# Substitutions in a minibinder against an NYN domain-containing protein

The target is an NYN domain-containing protein.

Target sequence: MFYRDERLALFIDGSNLYAAAKSLGFDIDYKLLRQEFMRRGKLLRAFYYTALLENDDYSPIRPLVDWLHYNGFTMVTKPAKEFTDSQGRRKVKGNMDIELTVDAMEIASHVDHIVLFSGDGDFRPLVEALQRKGVRVSVCSTIRSQPPMIADELRRQADNFIELDELREVVGRPPREDRPSRATSEEELADEG

Starting binder sequence: MSDDERRDRALRRAFIERYRAYLARLFDPDNLSPESRVIYDVALEVAQRKLDSGSFREYARRR

Computed backbone of the complex, before any changes:
Amino acid sequence: MFYRDERLALFIDGSNLYAAAKSLGFDIDYKLLRQEFMRRGKLLRAFYYTALLENDDYSPIRPLVDWLHYNGFTMVTKPAKEFTDSQGRRKVKGNMDIELTVDAMEIASHVDHIVLFSGDGDFRPLVEALQRKGVRVSVCSTIRSQPPMIADELRRQADNFIELDELREVVGRPPREDRPSRATSEEELADEG
Amino acid sequence: MSDDERRDRALRRAFIERYRAYLARLFDPDNLSPESRVIYDVALEVAQRKLDSGSFREYARRR
């Protein structure tokens, strides 16, 4: 439940939310996402957390990061590390959960409600700590993917659970059944609004 | 111990050292206000859960 006059902040775990939307078969229009939460309360800040490859000018996430930076999001980034697994596949290693945790705890006295866009159960201690400071915490993820993206302990801890699939009609880009999801960041930036 | 186990232990140490270094830039752990102590402890608890669950490697796996 949202109150129109509450001070609201969004904390977006970028890779987790991306994976949740992809598991549901849609891409998020972040302009619409920001607009929807501006409608629900006094949106003070929208933070987006992601790791970036330092020397990859062709990274599909970089155009999205640039767009978000100019369109009302506070971008929090750090260099990602790339490694090759035992099967020769390129993997990216980066984790922003501690940075998100510190930022959320520091803003807690300035907001009434935090929406955490992540299903990662490792955030349960953060949610509990915010609640102890008198902040309402909603968690946005999905139980409708296979397997579910939302950790049971996180959902039980939160004051509200927001099913991402139910936001599709409000914040989703139109579905493109003839368009594979191989270039999601490029598609999102091409719809710069 | 196997090479995989040795590599995993090295990754765990690197993860913890990185986040201790990050926290040390923001907080003096020997001189924390009560408010900063709560933040510091919560951040370390989140980091410890990521080590225990193995989710610090999560970006290398797809669901």
């Amino acid at each position: 439940m949202f109150y129109r006059d509450e001070r609201l902040a969004l904390f977006i775990d970028g890779s987790n939310l991306y994976a949740a939307a992809k598991s549901l078969g849609f891409d998020i229009d972040y302009k619409l996402l920001r607009q929807e939460f501006m409608r629900r309360g006094k949106l003070l800040r929208a933070f987006y957390y992601t790791a970036l490859l330092e020397n990859d000018d062709y990274s599909p996430i970089r155009p999205l990061v640039d767009w978000l930076h100019y369109n009302g999001f506070t971008m929090v980034t750090k260099p990602a590390k790339e490694f090759t697994d035992s099967q020769g596949r390129r993997k990216v290693k980066g984790n922003m959960d501690i940075e998100l945790t510190v930022d959320a705890m520091e803003i807690a006295s300035h907001v009434d409600h935090i929406v955490l866009f992540s299903g990662d159960g490792d955030f349960r201690p953060l949610v509990e700590a915010l609640q102890r400071k008198g902040v309402r915490v909603s968690v946005c993820s999905t139980i409708r993917s296979q397997p579910p993206m939302i950790a049971d302990e996180l959902r039980r801890q939160a004051d509200n659970f927001i099913e991402l699939d139910e936001l599709r009609e409000v914040v989703g880009r139109p579905p493109r059944e003839d368009r594979p999801s191989r270039a999601t960041s490029e598609e999102e930036l091409a719809d710069e609004g | 111990m196997s090479d995989d186990e040795r590599r995993d232990r090295a990754l765990r140490r690197a993860f913890i050292e990185r986040y201790r270094a990050y926290l040390a830039r923001l907080f003096d752990p020997d001189n924390l206000s009560p408010e900063s102590r709560v933040i510091y402890d919560v951040a370390l608890e989140v980091a410890q859960r990521k080590l225990d669950s193995g989710s610090f490697r999560e970006y290398a796996r797809r669901r």

Every structure and binding outcome here comes from computation, and nothing has been measured.

1. R63I changes the binder's last residue. Between this variant and the starting design, neither is predicted to be the better binder. R63 has no consistent contact with the target, and isoleucine only brushes target R90, so little is lost or gained. The starting design remains the current lead.

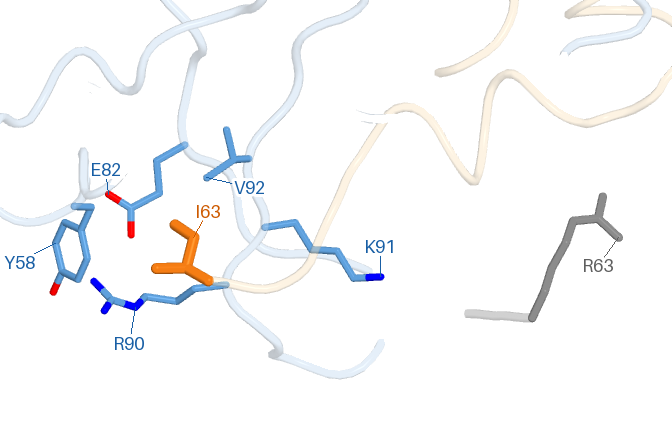
R63I near target E82, R90, K91 and V92, with the old binder overlaid on the new pose; in the close-ups, the old side chain is gray, the new one orange and target residues blue. Here and below, any dashes link polar atoms that lie close in one sampled model; some don't hold up in repeat predictions, and the text doesn't count them.

2. I39R, in the binder's second helix, is predicted to be a large step back from the current lead. I39 rests against V102, M105 and E106 on a target helix. The variant cannot be placed reliably on the target, so its contacts are unknown, but a long, charged side chain probably suits this largely nonpolar patch poorly.

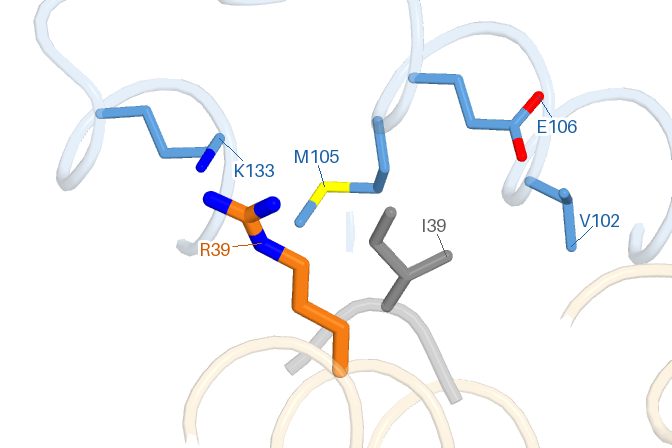
I39R overlaid on the earlier design's pose, with target V102, M105, E106 and K133.

3. A43L, one helical turn along, sharply weakens predicted binding. The alanine lies in light contact with target I98, T101 and V102, and leucine leaves no trustworthy model of the complex. Although the surroundings are mostly hydrophobic, there may be no room for three more carbons between the helices.

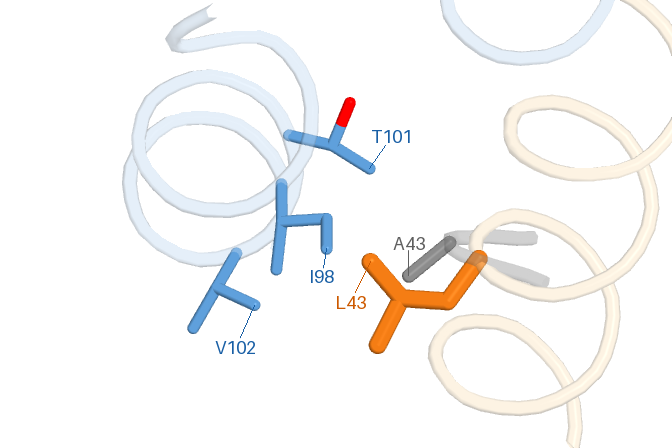
A43L beside target I98, T101 and V102.

4. The bottom line on A47R is much poorer predicted binding. A47, on the same face of the second helix, nestles against target I98. With arginine, the binder's placement becomes uncertain. A likely reading is that this position also needs to stay small, though bulk and charge arrive together and either could be responsible.

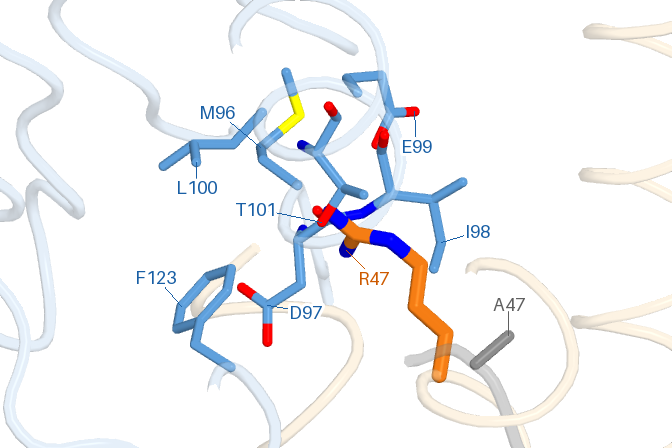
A47R overlaid on the earlier design's pose, with target D97, I98, E99 and T101 among the residues shown.

5. Of the current lead and the V46I variant, the variant is the better predicted binder. V46, in the second helix, touches target I98, while isoleucine reaches T101, D122 and P125. Its extra carbon seems to fill space between two target helices. Binder L23 picks up I98, and binder V42 trades A129 for P125. The gain comes even though binder Y19 loses hydrogen bonds to target K78 and the N95 backbone. V46I is carried forward.

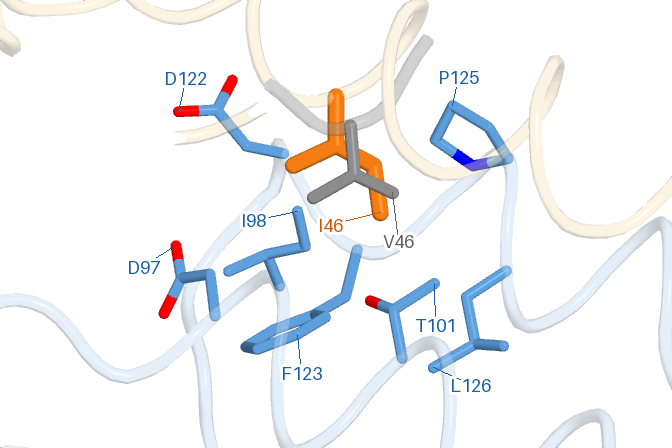
V46I among target I98, T101, D122, P125 and L126.

6. R49K, also in the second helix, is a predicted regression from the current lead. R49 lies against target D122 and P125, forms salt bridges with D122 and E153, and hydrogen-bonds to the G121 backbone. Lysine keeps the packing and the E153 bridge but loses the other two polar links, and binder V42 slips off target P125 and L126. Arginine's broad guanidinium group can probably serve more partners at once than a single amine can.

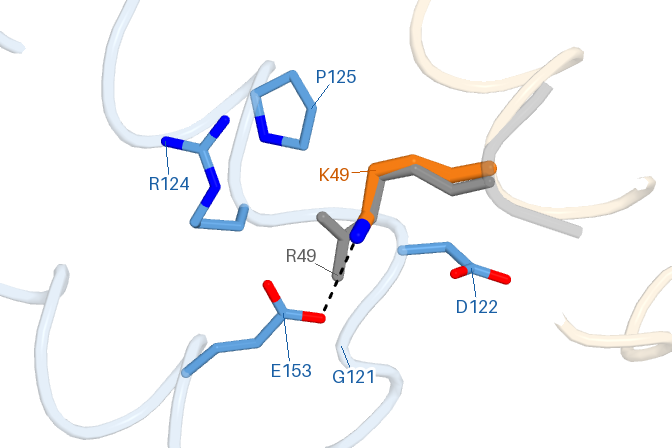
R49K with target G121, D122, R124, P125 and E153.

7. A60G, in the binder's C-terminal tail, has essentially no effect on predicted binding. The alanine only grazes target F83, and glycine makes no lasting contact. That methyl group appears to contribute little, and the current lead is unchanged.

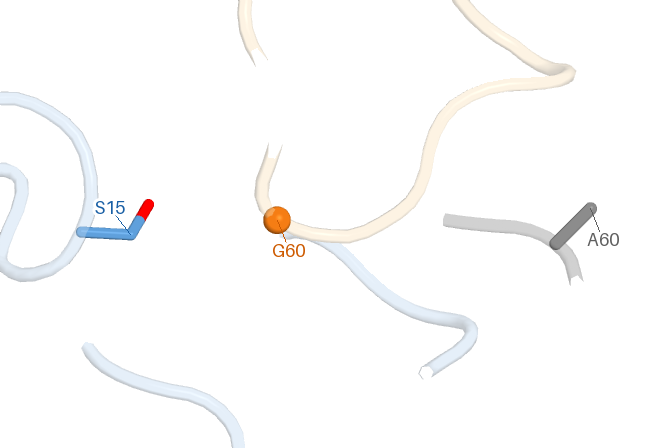
A60G with target S15, the old binder overlaid on the new pose.

8. For R49F, the bottom line is far poorer predicted binding. Phenylalanine can offer neither arginine's salt bridges to target D122 and E153 nor its hydrogen bond to G121, and no dependable bound arrangement emerges. The series suggests that this acidic spot rewards charge and hydrogen bonding: arginine does best, lysine less well and the aromatic ring worst.

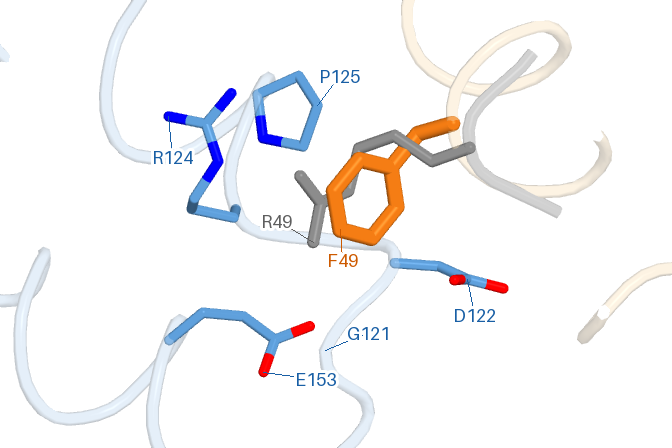
R49F with target G121, D122, R124, P125 and E153.

9. Set against the current lead, the F27Y variant is expected to bind better. Position 27 sits in the loop between the binder's helices, where phenylalanine leans on target V102. Tyrosine keeps that contact and adds a hydrogen bond to target E106, which binder I39 now touches as well. The hydroxyl plausibly helps by finding a polar partner at the edge of the hydrophobic patch. F27Y joins the lead.

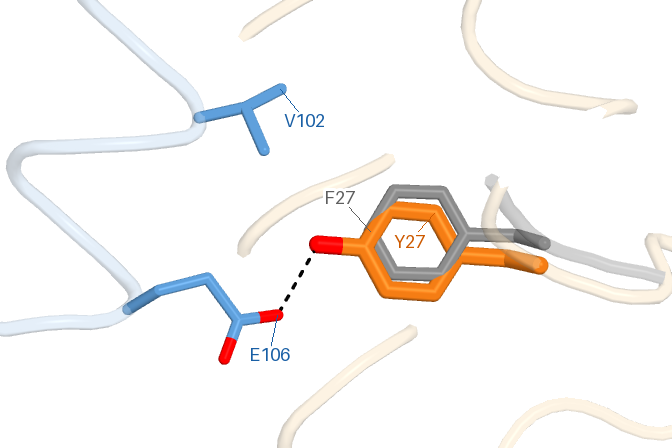
F27Y beside target V102 and E106.

10. R18D and R61P, made together, are a predicted improvement on the current lead. In the first helix, R18 sits near the like charge of target K78. Aspartate turns this into a salt bridge, though it is itself close to target E99. In the tail, proline gives up the contact R61 makes with target F83. The binder also shifts, so its I46 gains target I98 and L126 and its K50 gains N95, while its V42 leaves P125 and L126 and its Y19 loses a hydrogen bond to N95. The charge reversal is an appealing explanation, but this variant alone cannot separate the substitutions. Both are carried forward.

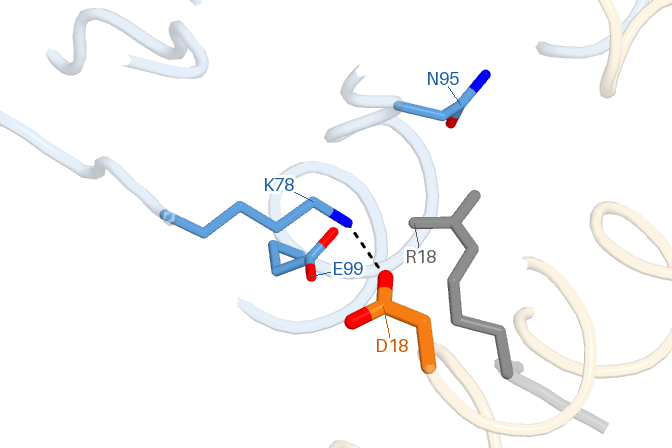
R18D with target K78, N95 and E99.

11. P61R, which restores the original tail residue, leaves predicted binding about the same. Neither side chain holds a steady target contact in this setting, and binder Y59 loses its contact with target F83. Since the proline can be removed at no clear cost, R18D probably accounts for the previous gain. The current lead keeps P61.

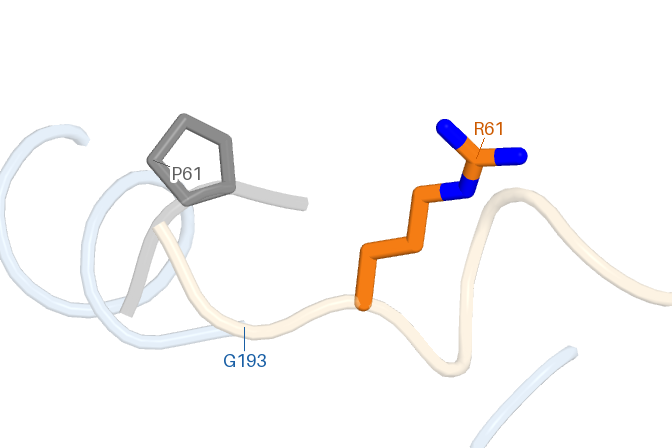
P61R with target G193, the old binder overlaid on the new pose.

12. The verdict on S53K is that predicted binding is essentially unaffected. S53, at the end of the second helix, makes only faint contact with target D122. Lysine forms salt bridges with D122 and E153, while binder K50 loses its contact with target N95. Binder R49 already engages both acids, so another positive charge may add little. The substitution is not kept.

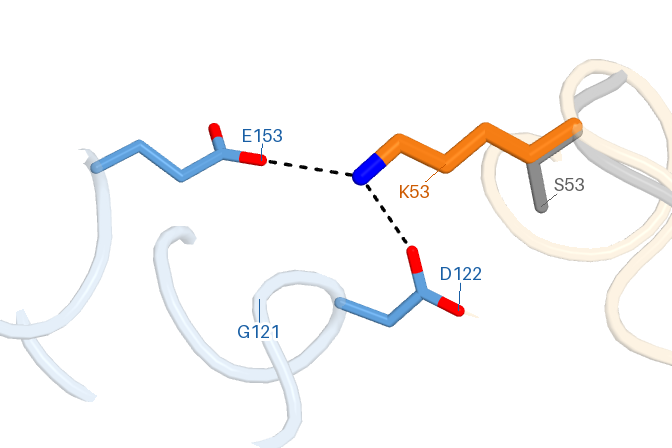
S53K with target G121, D122 and E153.

13. Between the current lead and the I39M variant, the lead is by far the better predicted binder. Methionine keeps isoleucine's contacts with target V102 and M105 but not E106, and the binder moves. Its V42 and A43 gain contacts, but its Y27 comes off target V102 and its I46 off I98 and P125. With arginine and methionine both faring badly, the site seems to need isoleucine's compact, branched shape, and hydrophobicity alone is not enough.

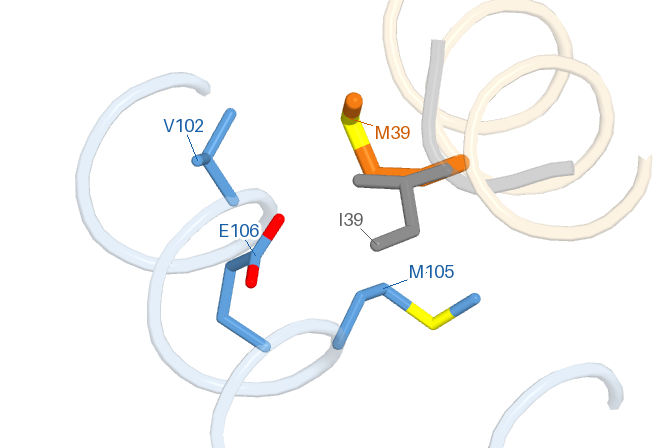
I39M beside target V102, M105 and E106.

14. E58I, in the tail, is a predicted step down from the current lead. E58 makes a backbone hydrogen bond to target K93, although it sits near the like charge of target D120. Isoleucine loses that bond and only skims F83 and K93. In the shifted complex, binder Y19 gains hydrogen bonds, but binder D18 loses its bridge to target K78 and binder Y22 leaves V102. Because the lost bond at position 58 uses the backbone, the side chain may act indirectly, by influencing how the tail lies.

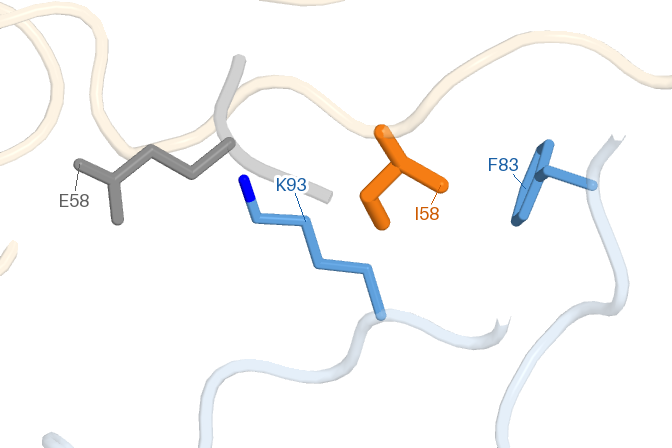
E58I with target F83 and K93, the old binder overlaid on the new pose.

15. Y22R, in the first helix, weakens predicted binding. The tyrosine covers target I98, E99 and V102. Arginine keeps I98 and adds a salt bridge to E99 and a hydrogen bond to the N95 backbone, but it gives up V102 and brings a positive charge close to target K78. The binder shifts, its D18 loses the K78 bridge and its I46 loses I98. The new polar links apparently cannot make up for the ring's packing and these wider losses.

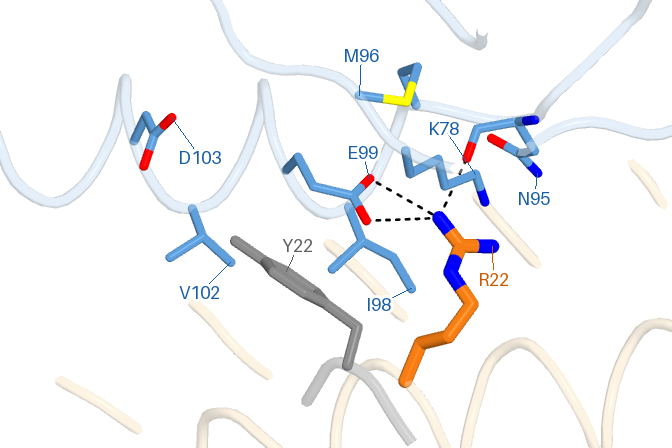
Y22R with target K78, N95, I98, E99 and V102.

16. The bottom line on R62K is poorer predicted binding. In the tail, R62 forms a salt bridge with target E82 and lies along R90 and V92, despite sharing R90's charge. Lysine holds none of these contacts. The binder moves, picking up target K81 and T84 with its first helix while its Y59 loses F83 and K91. Arginine's reach and flat tip probably help secure the tail against the target's strands.

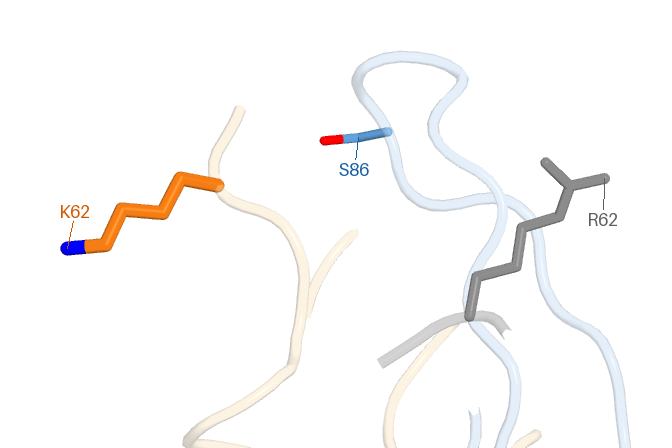
R62K with target S86, the old binder overlaid on the new pose.

The best design overall is the lead from variant 10, carrying R18D, F27Y, V46I and R61P. It is predicted to bind far better than the starting design, and its interface is modelled with confidence.

Final binder sequence: MSDDERRDRALRRAFIEDYRAYLARLYDPDNLSPESRVIYDVALEIAQRKLDSGSFREYAPRR

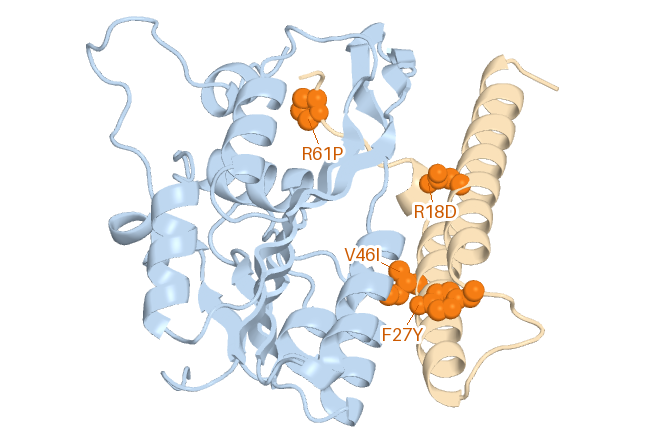
The whole final complex, with the target in pale blue, the binder in pale orange and the side chains that differ from the start as orange spheres.

What the predictions favor against this target is a closely fitted hydrophobic core over its I98, T101, V102, M105, P125 and L126. On the binder, that means branched isoleucines at 39 and 46, small alanines at 43 and 47, and an aromatic ring at 22. Tyrosine at 27 extends the core with a hydrogen bond to target E106.

Around the core, the predictions favor specific polar partners. Binder position 18 does better with an acid facing target K78, and position 49 with an arginine spanning target G121, D122 and E153. Binder K50 bridges to target D97, D120 and D122, though it was never varied. In the tail, E58 and R62 are worth keeping for their links to target K93 and E82, while binder positions 53, 60, 61 and 63 tolerate the substitutions tried.

The changes to avoid, by these predictions, are bulky side chains at binder positions 43 and 47, long flexible ones at 22 and 39, a hydrophobic residue at 49 or 58, and lysine as a stand-in for arginine at 49 or 62. A new salt bridge is no guarantee of better predicted binding, especially when it displaces packing or duplicates a pairing the binder already has.